# An antibody Fv against a clostridial YkuS family protein

Target, a YkuS family protein from Clostridium (residues unprefixed): MKKVAVQKGLNPVKSYLNQEGYTVREFDRNKKNTESFLNKFDAVIVTGEEENIMGIQNTSVSTPIINADGMTPQQVKDQLENEFK

Starting Fv (heavy chain H: and light chain L:, each numbered sequentially): VH: EVQLVESGGGLVQPGGSLRLSCAASGFTISSYDMHWVRQAPGKGLEWVAYIYAGADYTYYADSVKGRFTISADTSKNTAYLQMNSLRAEDTAVYYCAREGDPSSDSGNALYYWGQGTLVTVSS VL: DIQMTQSPSSLSASVGDRVTITCRASQSVYTALAWYQQKPGKAPKLLIYSASKLASGVPSRFSGSRSGTDFTLTISSLQPEDFATYYCQQSYDLVWTFGQGTKVEIK

In silico complex, binder last:
């Protein structure tokens, strides 16, 4: 089973992925050491400007990061499935 | 042969402080989520806090936020709960617990528990 | 916080009985639910995770199921070692919560 981290505030995505059988853990992006914590997951769902996403990717996160901005929960799931191929 | 052993419980006055320890063996705590769960005498279970020790990433129940600090010393393979500004309602057996293996289907659940240590907050 | 309400608070049963314990979540937690057994003076023990999956080493007489926000723990044929208190617990939110417990006593 894939473990997915979902940024706090993305309740439709969190709910949909839980419904689809993923193990989901919510995280607070603003807490200390968040980037190191995120490396334990198979994928990470975030929201925000592209600069903030690249910052997470460039520090210590080695897992795929998906920006949910402008995406439906189904589109997020579709992209997750592509990352897991 | 995962084992968790809590220690540090005892009698303390309201407003006092106490530090609980959870010594782990059979695994390396830096790879796991560790939790504290408490149980007041004759009552049910109440989740307190967790730490992912490898990143020092923590989260707390509202009832203890600002008063309790969960931490870990990975060189000693031990998690801690620093309890400050203690109140009578903090009286409980405190358990430490570990989540399942991150690499397997373990569903956010508490697979291993220690024996518990009693904290009594009383005048 | 998500409230978890168990029923009954206690029940009496005989060895061999089918026992059913329910847990209702105050909002949808999907399958993010676990069941624990606790005997007097002992730490809790995980029975069921992800609503219906049996934890390692747990006898197959234990099973879990979900219908919407209602969750059921079933013991198909109660054994003497099953007299204990049972707790459900949601892990859907950042703050985890337990039900208040159901005590299973020998008749």

All structures and effects on binding were computed from predicted interfaces, and none was measured.

## Variant 1

H:Y57->D/H:N108->Y altered two heavy-chain loops. In CDR-H2, H:Y57 had packed against K31, T34 and F37 and hydrogen-bonded to the D28 backbone. In CDR-H3, H:N108 had hydrogen-bonded to R25 and the V24 backbone. The pair was expected to hurt binding severely, and no reliable complex emerged. Aspartate probably could not replace the ring's packing, while tyrosine may have been too large for the asparagine's site.

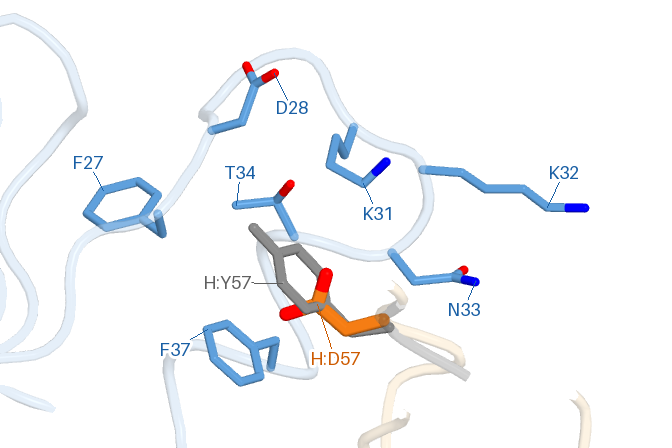
H:Y57->D on the parent's pose near D28, K31, T34 and F37, with the old side chain gray, the new one orange and target residues blue. The close-ups each come from a single predicted structure, whose polar contacts are dashed; the text follows the consensus of the predictions, so the two can differ.

## Variant 2

H:D33->Q/L:Y92->Q replaced a CDR-H1 aspartate salt-bridged to R25 and K40, and a CDR-L3 tyrosine that lay against K14 and N18, hydrogen-bonding to S15 and, through its backbone, K14. This too was expected to hurt greatly. The binding mode became uncertain, plausibly because glutamine supplied neither the charge nor the flat aromatic surface.

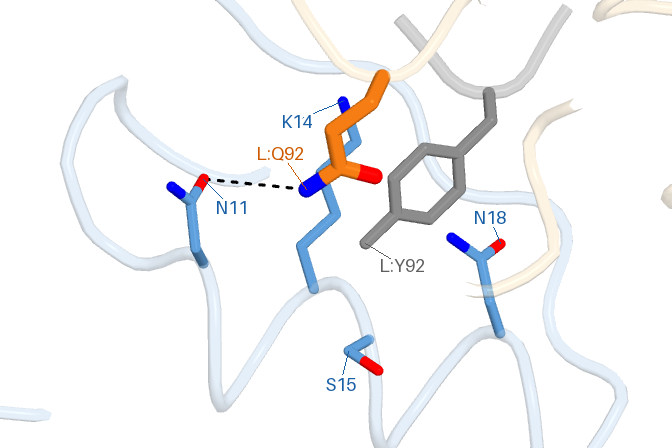
L:Y92->Q beside N11, K14, S15 and N18.

## Variant 3

L:Y92->F/L:V95->P removed the hydroxyl from the tyrosine at K14, S15 and N18 and changed a CDR-L3 valine with no stable target contact. The combination was expected to help, and it became the parent sequence. L:F92 kept the backbone bond to K14 and packed against all three residues, suggesting that the hydrogen bond to S15 was dispensable. Contacts from H:Y59 to K31 and L:L94 to E26 faded. L:P95 stayed clear of the target but may have stiffened the loop.

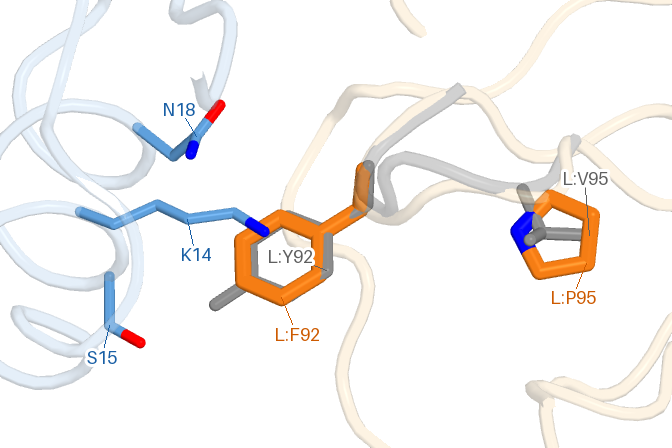
L:Y92->F/L:V95->P with K14, S15 and N18.

## Variant 4

H:D105->E/L:F92->K lengthened a CDR-H3 aspartate that grazed K3 and replaced the ring resting on K14, S15 and N18. Together they were expected to hurt badly, and the parent sequence stayed. No dependable pose was found. A lysine beside K14 could have added repulsion as well as losing the ring's packing.

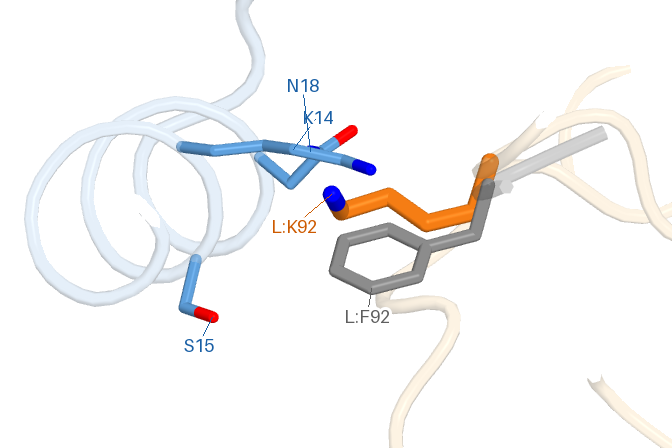
L:F92->K on the parent's pose, facing K14, S15 and N18.

## Variant 5

H:D105->N/L:W96->F changed residues that had only brushed K3 and R25, respectively. The variant was expected to hurt and was dropped. H:N105 packed against M1 and hydrogen-bonded to T23 and the G21 backbone, while L:F96 made no lasting contact. The added contacts did not explain the outcome; the tryptophan may have supported the surrounding loops.

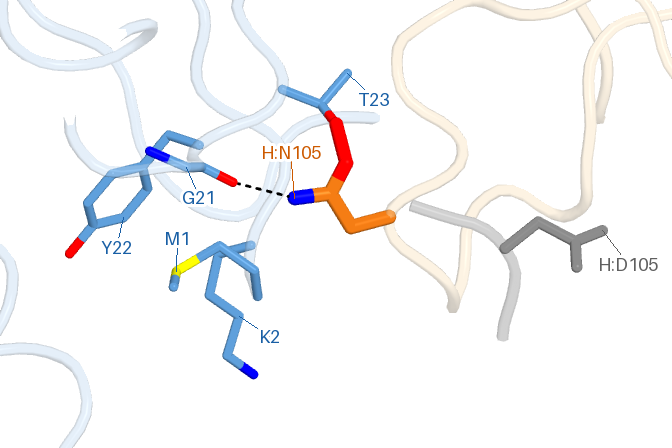
H:D105->N near M1, G21 and T23, with the parent laid onto the new pose.

## Variant 6

H:Y57->D/L:K53->R again replaced the tyrosine at D28, K31, T34 and F37, now alongside a CDR-L2 lysine that scarcely reached M1. It was expected to hurt markedly, leaving no credible pose. Since the second substitution was conservative and peripheral, H:Y57->D was the likelier cause.

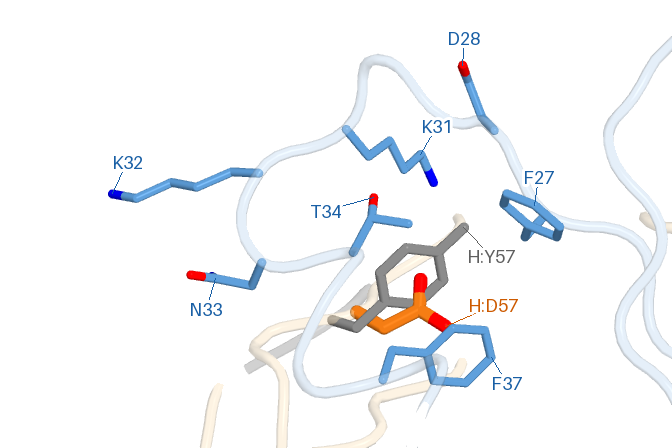
H:Y57->D on the parent's pose, beside D28, K31, T34 and F37.

## Variant 7

H:Y111->A/L:S91->G trimmed residues in CDR-H3 and CDR-L3, neither in steady contact with the target. The pair was expected to hurt substantially. Neither replacement engaged the target. Elsewhere, H:P102 met K3 and H:D105 met M1, but H:Y57 lost its bond to D28. The effect was presumably indirect, with less internal packing and a flexible glycine unsettling the loops.

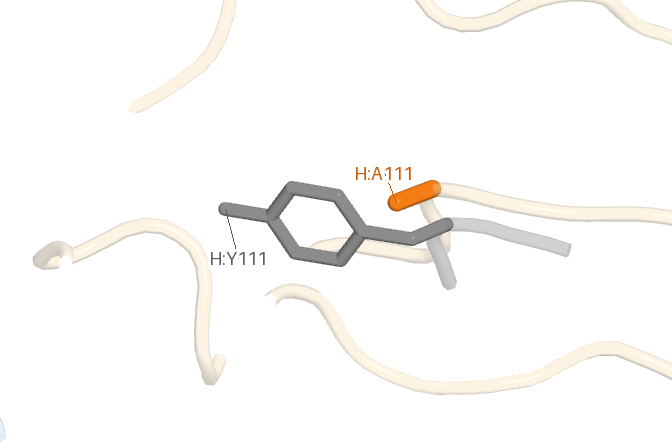
H:Y111->A, with no target residue close enough to draw.

## Variant 8

L:Y30->S/L:T31->L changed neighbors in CDR-L1. The tyrosine had covered S15, N18 and Q19 and hydrogen-bonded to S15, whereas the threonine had no consistent contact. These substitutions were expected to help, and both entered the parent sequence.

L:S30 packed against S15 and N18, hydrogen-bonding to N18 and the S15 backbone. L:L31 took over the packing on Q19, and the backbones of L:L31 and L:A32 bonded to N18. L:F92 lost touch with N18, while H:Y59 regained K31 and H:D105 reached M1. The smaller serine may have let the loop settle closer to this polar helix face.

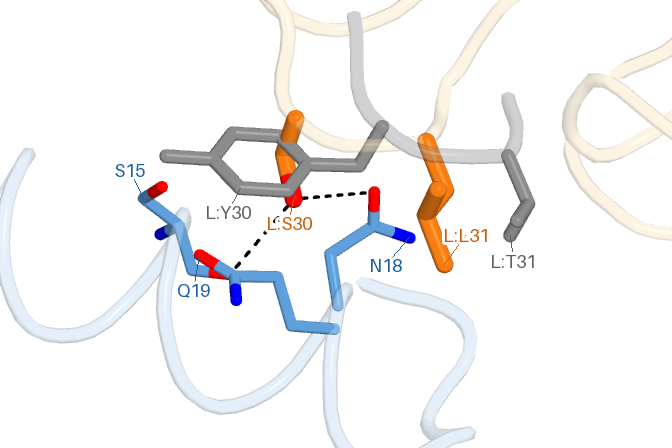
L:Y30->S/L:T31->L against S15, N18 and Q19.

## Variant 9

L:A55->Q/L:L94->M replaced a CDR-L2 alanine without steady contacts and a CDR-L3 leucine that skimmed E26. The result was expected to help and was adopted as the parent sequence. L:Q55 remained off the target, and L:M94 only grazed R25. Elsewhere, H:Y50 hydrogen-bonded to R25, H:P102 packed against K3 and the H:S106 backbone bonded to T23, while contacts from H:D105 to M1 and L:W96 to R25 disappeared. A subtle reseating of the heavy-chain loops could have accounted for the gain.

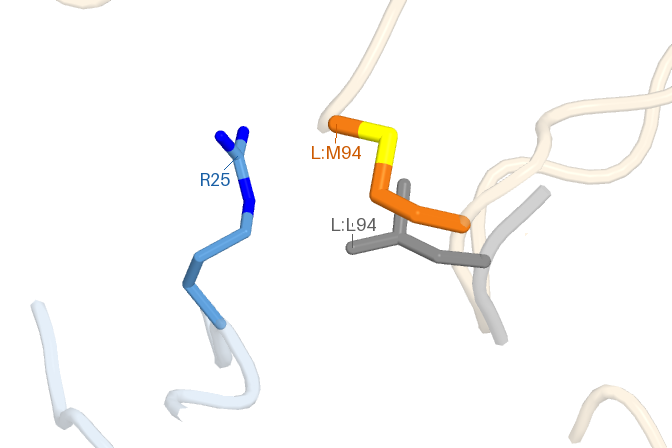
L:L94->M beside R25.

## Variant 10

H:Y57->H/H:N108->S put smaller residues in place of the tyrosine at D28, K31, T34 and F37 and the asparagine bonded to V24 and R25. They were expected to hurt considerably, and neither was kept. Histidine still packed against K31 and F37 but lost T34 and the bond to D28. Serine made only glancing contact with T23 and R25. Both seemed too short to preserve the original hydrogen bonds.

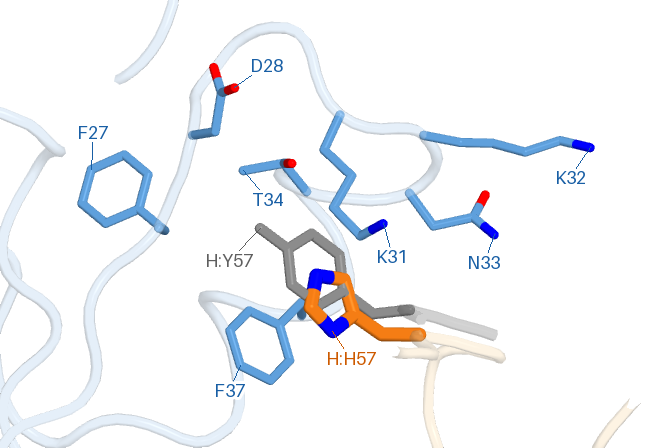
H:Y57->H near D28, K31, T34 and F37.

## Variant 11

H:Y57->H/H:Y59->R replaced two CDR-H2 tyrosines that both rested against K31. Here too the change was expected to hurt severely, and the Fv could not be placed with confidence. Aromatic rings suit the hydrocarbon stretch of a lysine, so shrinking one and exchanging the other for a positive charge probably spoiled that fit.

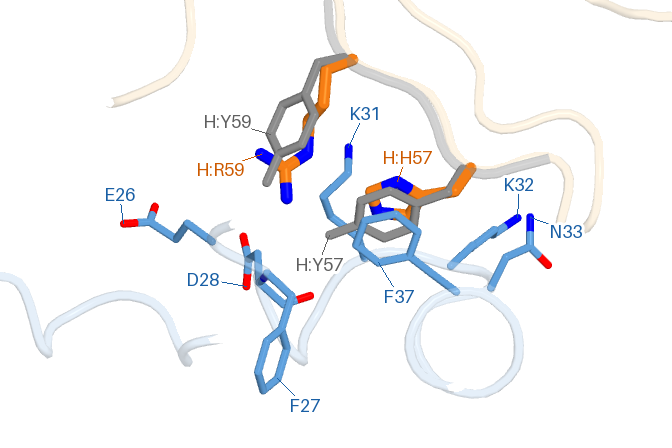
H:Y57->H/H:Y59->R on the parent's pose, around D28, K31 and F37.

## Variant 12

H:A55->L/H:Y57->F enlarged a CDR-H2 alanine packed against S36 and F37 and removed the hydroxyl from the tyrosine bonded to D28. The pair was expected to hurt greatly. The pose shifted, leaving H:F57 against T23 and F41 and H:L55 just reaching R25. The H:D56 backbone bond to N33 and the H:P102 contact with K3 were lost. Crowding by leucine, the missing hydroxyl or both may have displaced the loop.

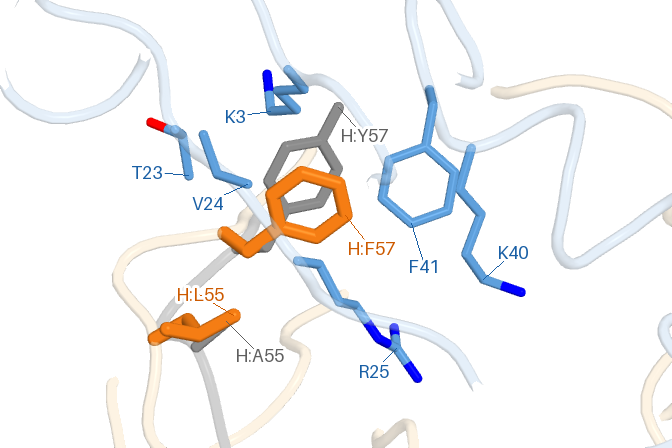
H:A55->L/H:Y57->F near T23, R25, K40 and F41, with the parent laid onto the new pose.

## Variant 13

H:D33->H/H:Y50->S changed the aspartate paired with R25 and K40 and the CDR-H2 tyrosine hydrogen-bonded to R25. This was expected to hurt badly. The Fv moved, and neither new residue held a target contact. H:Y59 left K31, L:L31 left Q19 and L:A32 lost its bond to N18. Removing two partners of R25 had apparently loosened the wider interface.

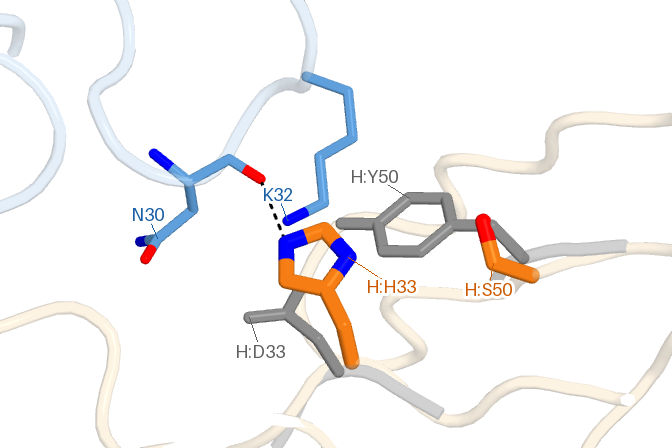
H:D33->H/H:Y50->S near N30 and K32, with the parent laid onto the new pose.

## Variant 14

H:S106->H/L:D93->Q replaced a CDR-H3 serine that touched M1 and bonded through its backbone to T23, and a CDR-L3 aspartate that salt-bridged to K14 but lay near the like-charged E26. The substitutions were expected to hurt heavily, and no trustworthy pose remained. Losing the salt bridge may have outweighed any relief from repulsion, or histidine may have crowded the strand at T23.

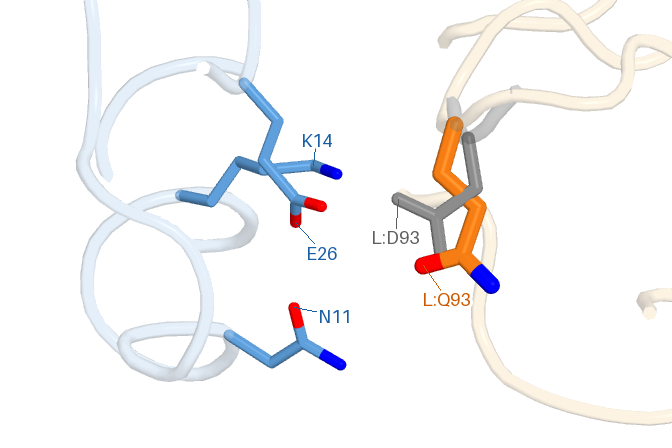
L:D93->Q on the parent's pose, near N11, K14 and E26.

## Variant 15

H:D33->W/L:F92->Y exchanged the acidic partner of R25 and K40 for tryptophan and restored the starting tyrosine beside K14 and S15. It was expected to hurt sharply, with no well-defined complex. Because the starting design had accommodated L:Y92, the bulky, uncharged tryptophan was the more likely cause.

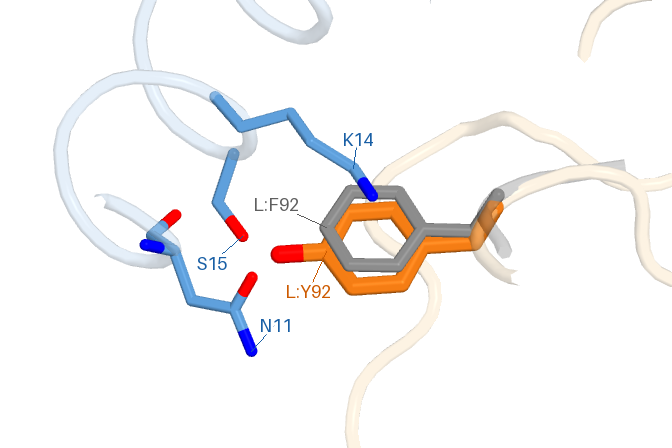
L:F92->Y on the parent's pose, beside N11, K14 and S15.

## Variant 16

H:Y57->R/L:S30->T changed the tyrosine at D28, K31, T34 and F37 and the serine bonded to S15 and N18. The variant was expected to hurt severely. Its placement on the target was uncertain. Arginine would have put a positive charge near K31, and threonine's extra methyl may have disturbed the close fit of CDR-L1.

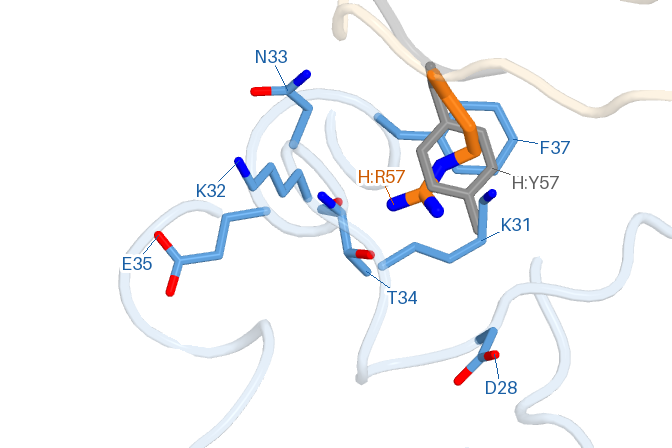
H:Y57->R on the parent's pose, near D28, K31, T34 and F37.

## Variant 17

H:D33->E/H:N108->I lengthened the acid bridging R25 and K40 and made the partner of V24 and R25 nonpolar. The pair was expected to hurt, though less than the other variants at H:D33, and was not kept. Glutamate preserved the salt bridges and packed against R25. Isoleucine touched T23 but could not reproduce the asparagine's hydrogen bonds. Contacts from H:Y50 to R25, H:P102 to K3 and H:S106 to T23 also vanished. Retaining the negative charge may have limited the damage.

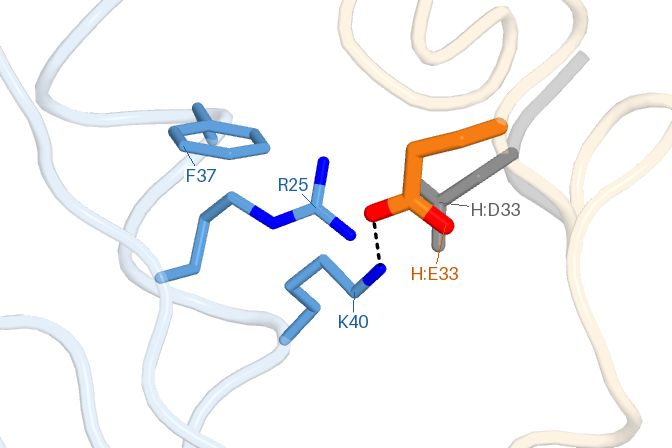
H:D33->E with R25, F37 and K40.

## Variant 18

H:Y52->Q/H:Y57->I replaced two CDR-H2 tyrosines flanking F37, the first also touching K40 and the second D28, K31 and T34. This was expected to hurt greatly, and no convincing pose was obtained. Polar glutamine and branched isoleucine probably could not cover F37 as the rings had.

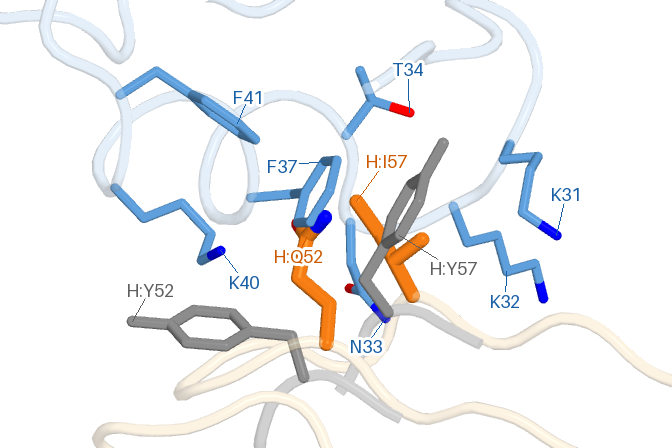
H:Y52->Q/H:Y57->I on the parent's pose, near K31, T34, F37 and K40.

## The final design and the target's preferences

Variant 9 was the best overall. It carried L:Y30->S/L:T31->L/L:A55->Q/L:Y92->F/L:L94->M/L:V95->P, had a confidently modelled interface and was predicted to bind far better than the starting Fv.

Final sequence: VH: EVQLVESGGGLVQPGGSLRLSCAASGFTISSYDMHWVRQAPGKGLEWVAYIYAGADYTYYADSVKGRFTISADTSKNTAYLQMNSLRAEDTAVYYCAREGDPSSDSGNALYYWGQGTLVTVSS VL: DIQMTQSPSSLSASVGDRVTITCRASQSVSLALAWYQQKPGKAPKLLIYSASKLQSGVPSRFSGSRSGTDFTLTISSLQPEDFATYYCQQSFDMPWTFGQGTKVEIK

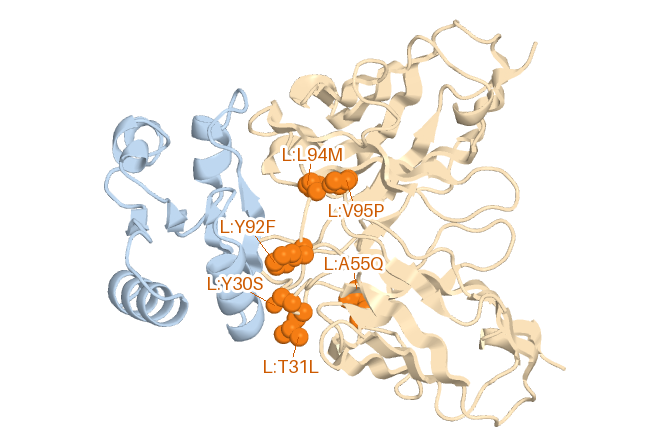
The final complex, with the target pale blue, the Fv pale orange and side chains differing from the start as orange spheres.

Substitutions always came in pairs, so preferences at single positions remained inferences. Around R25 and K40, the predictions favored an acid at H:D33, supported at R25 by H:E99, H:Y50 and H:N108, whose amide side chain suited the strand edge at V24. Around K31 and F37, they favored the aromatic rings of H:Y52, H:Y57 and H:Y59, with a small residue at H:A55. Every variant that replaced H:Y57 was expected to hurt greatly.

Along the helix from K14 to Q19, the preferred arrangement was a small hydrogen-bonding residue at L:S30, nonpolar packing from L:L31 and L:F92, and an acid at L:D93, with the CDR-L1 backbone close enough to bond to N18.

The predictions argued against removing the charge at H:D33, placing positive side chains beside K14 or K31, adding bulk at H:A55 or H:S106, and stripping back seemingly idle residues such as H:Y111 and L:S91. They favored keeping the heavy-chain contacts intact while refining the fit of the light chain.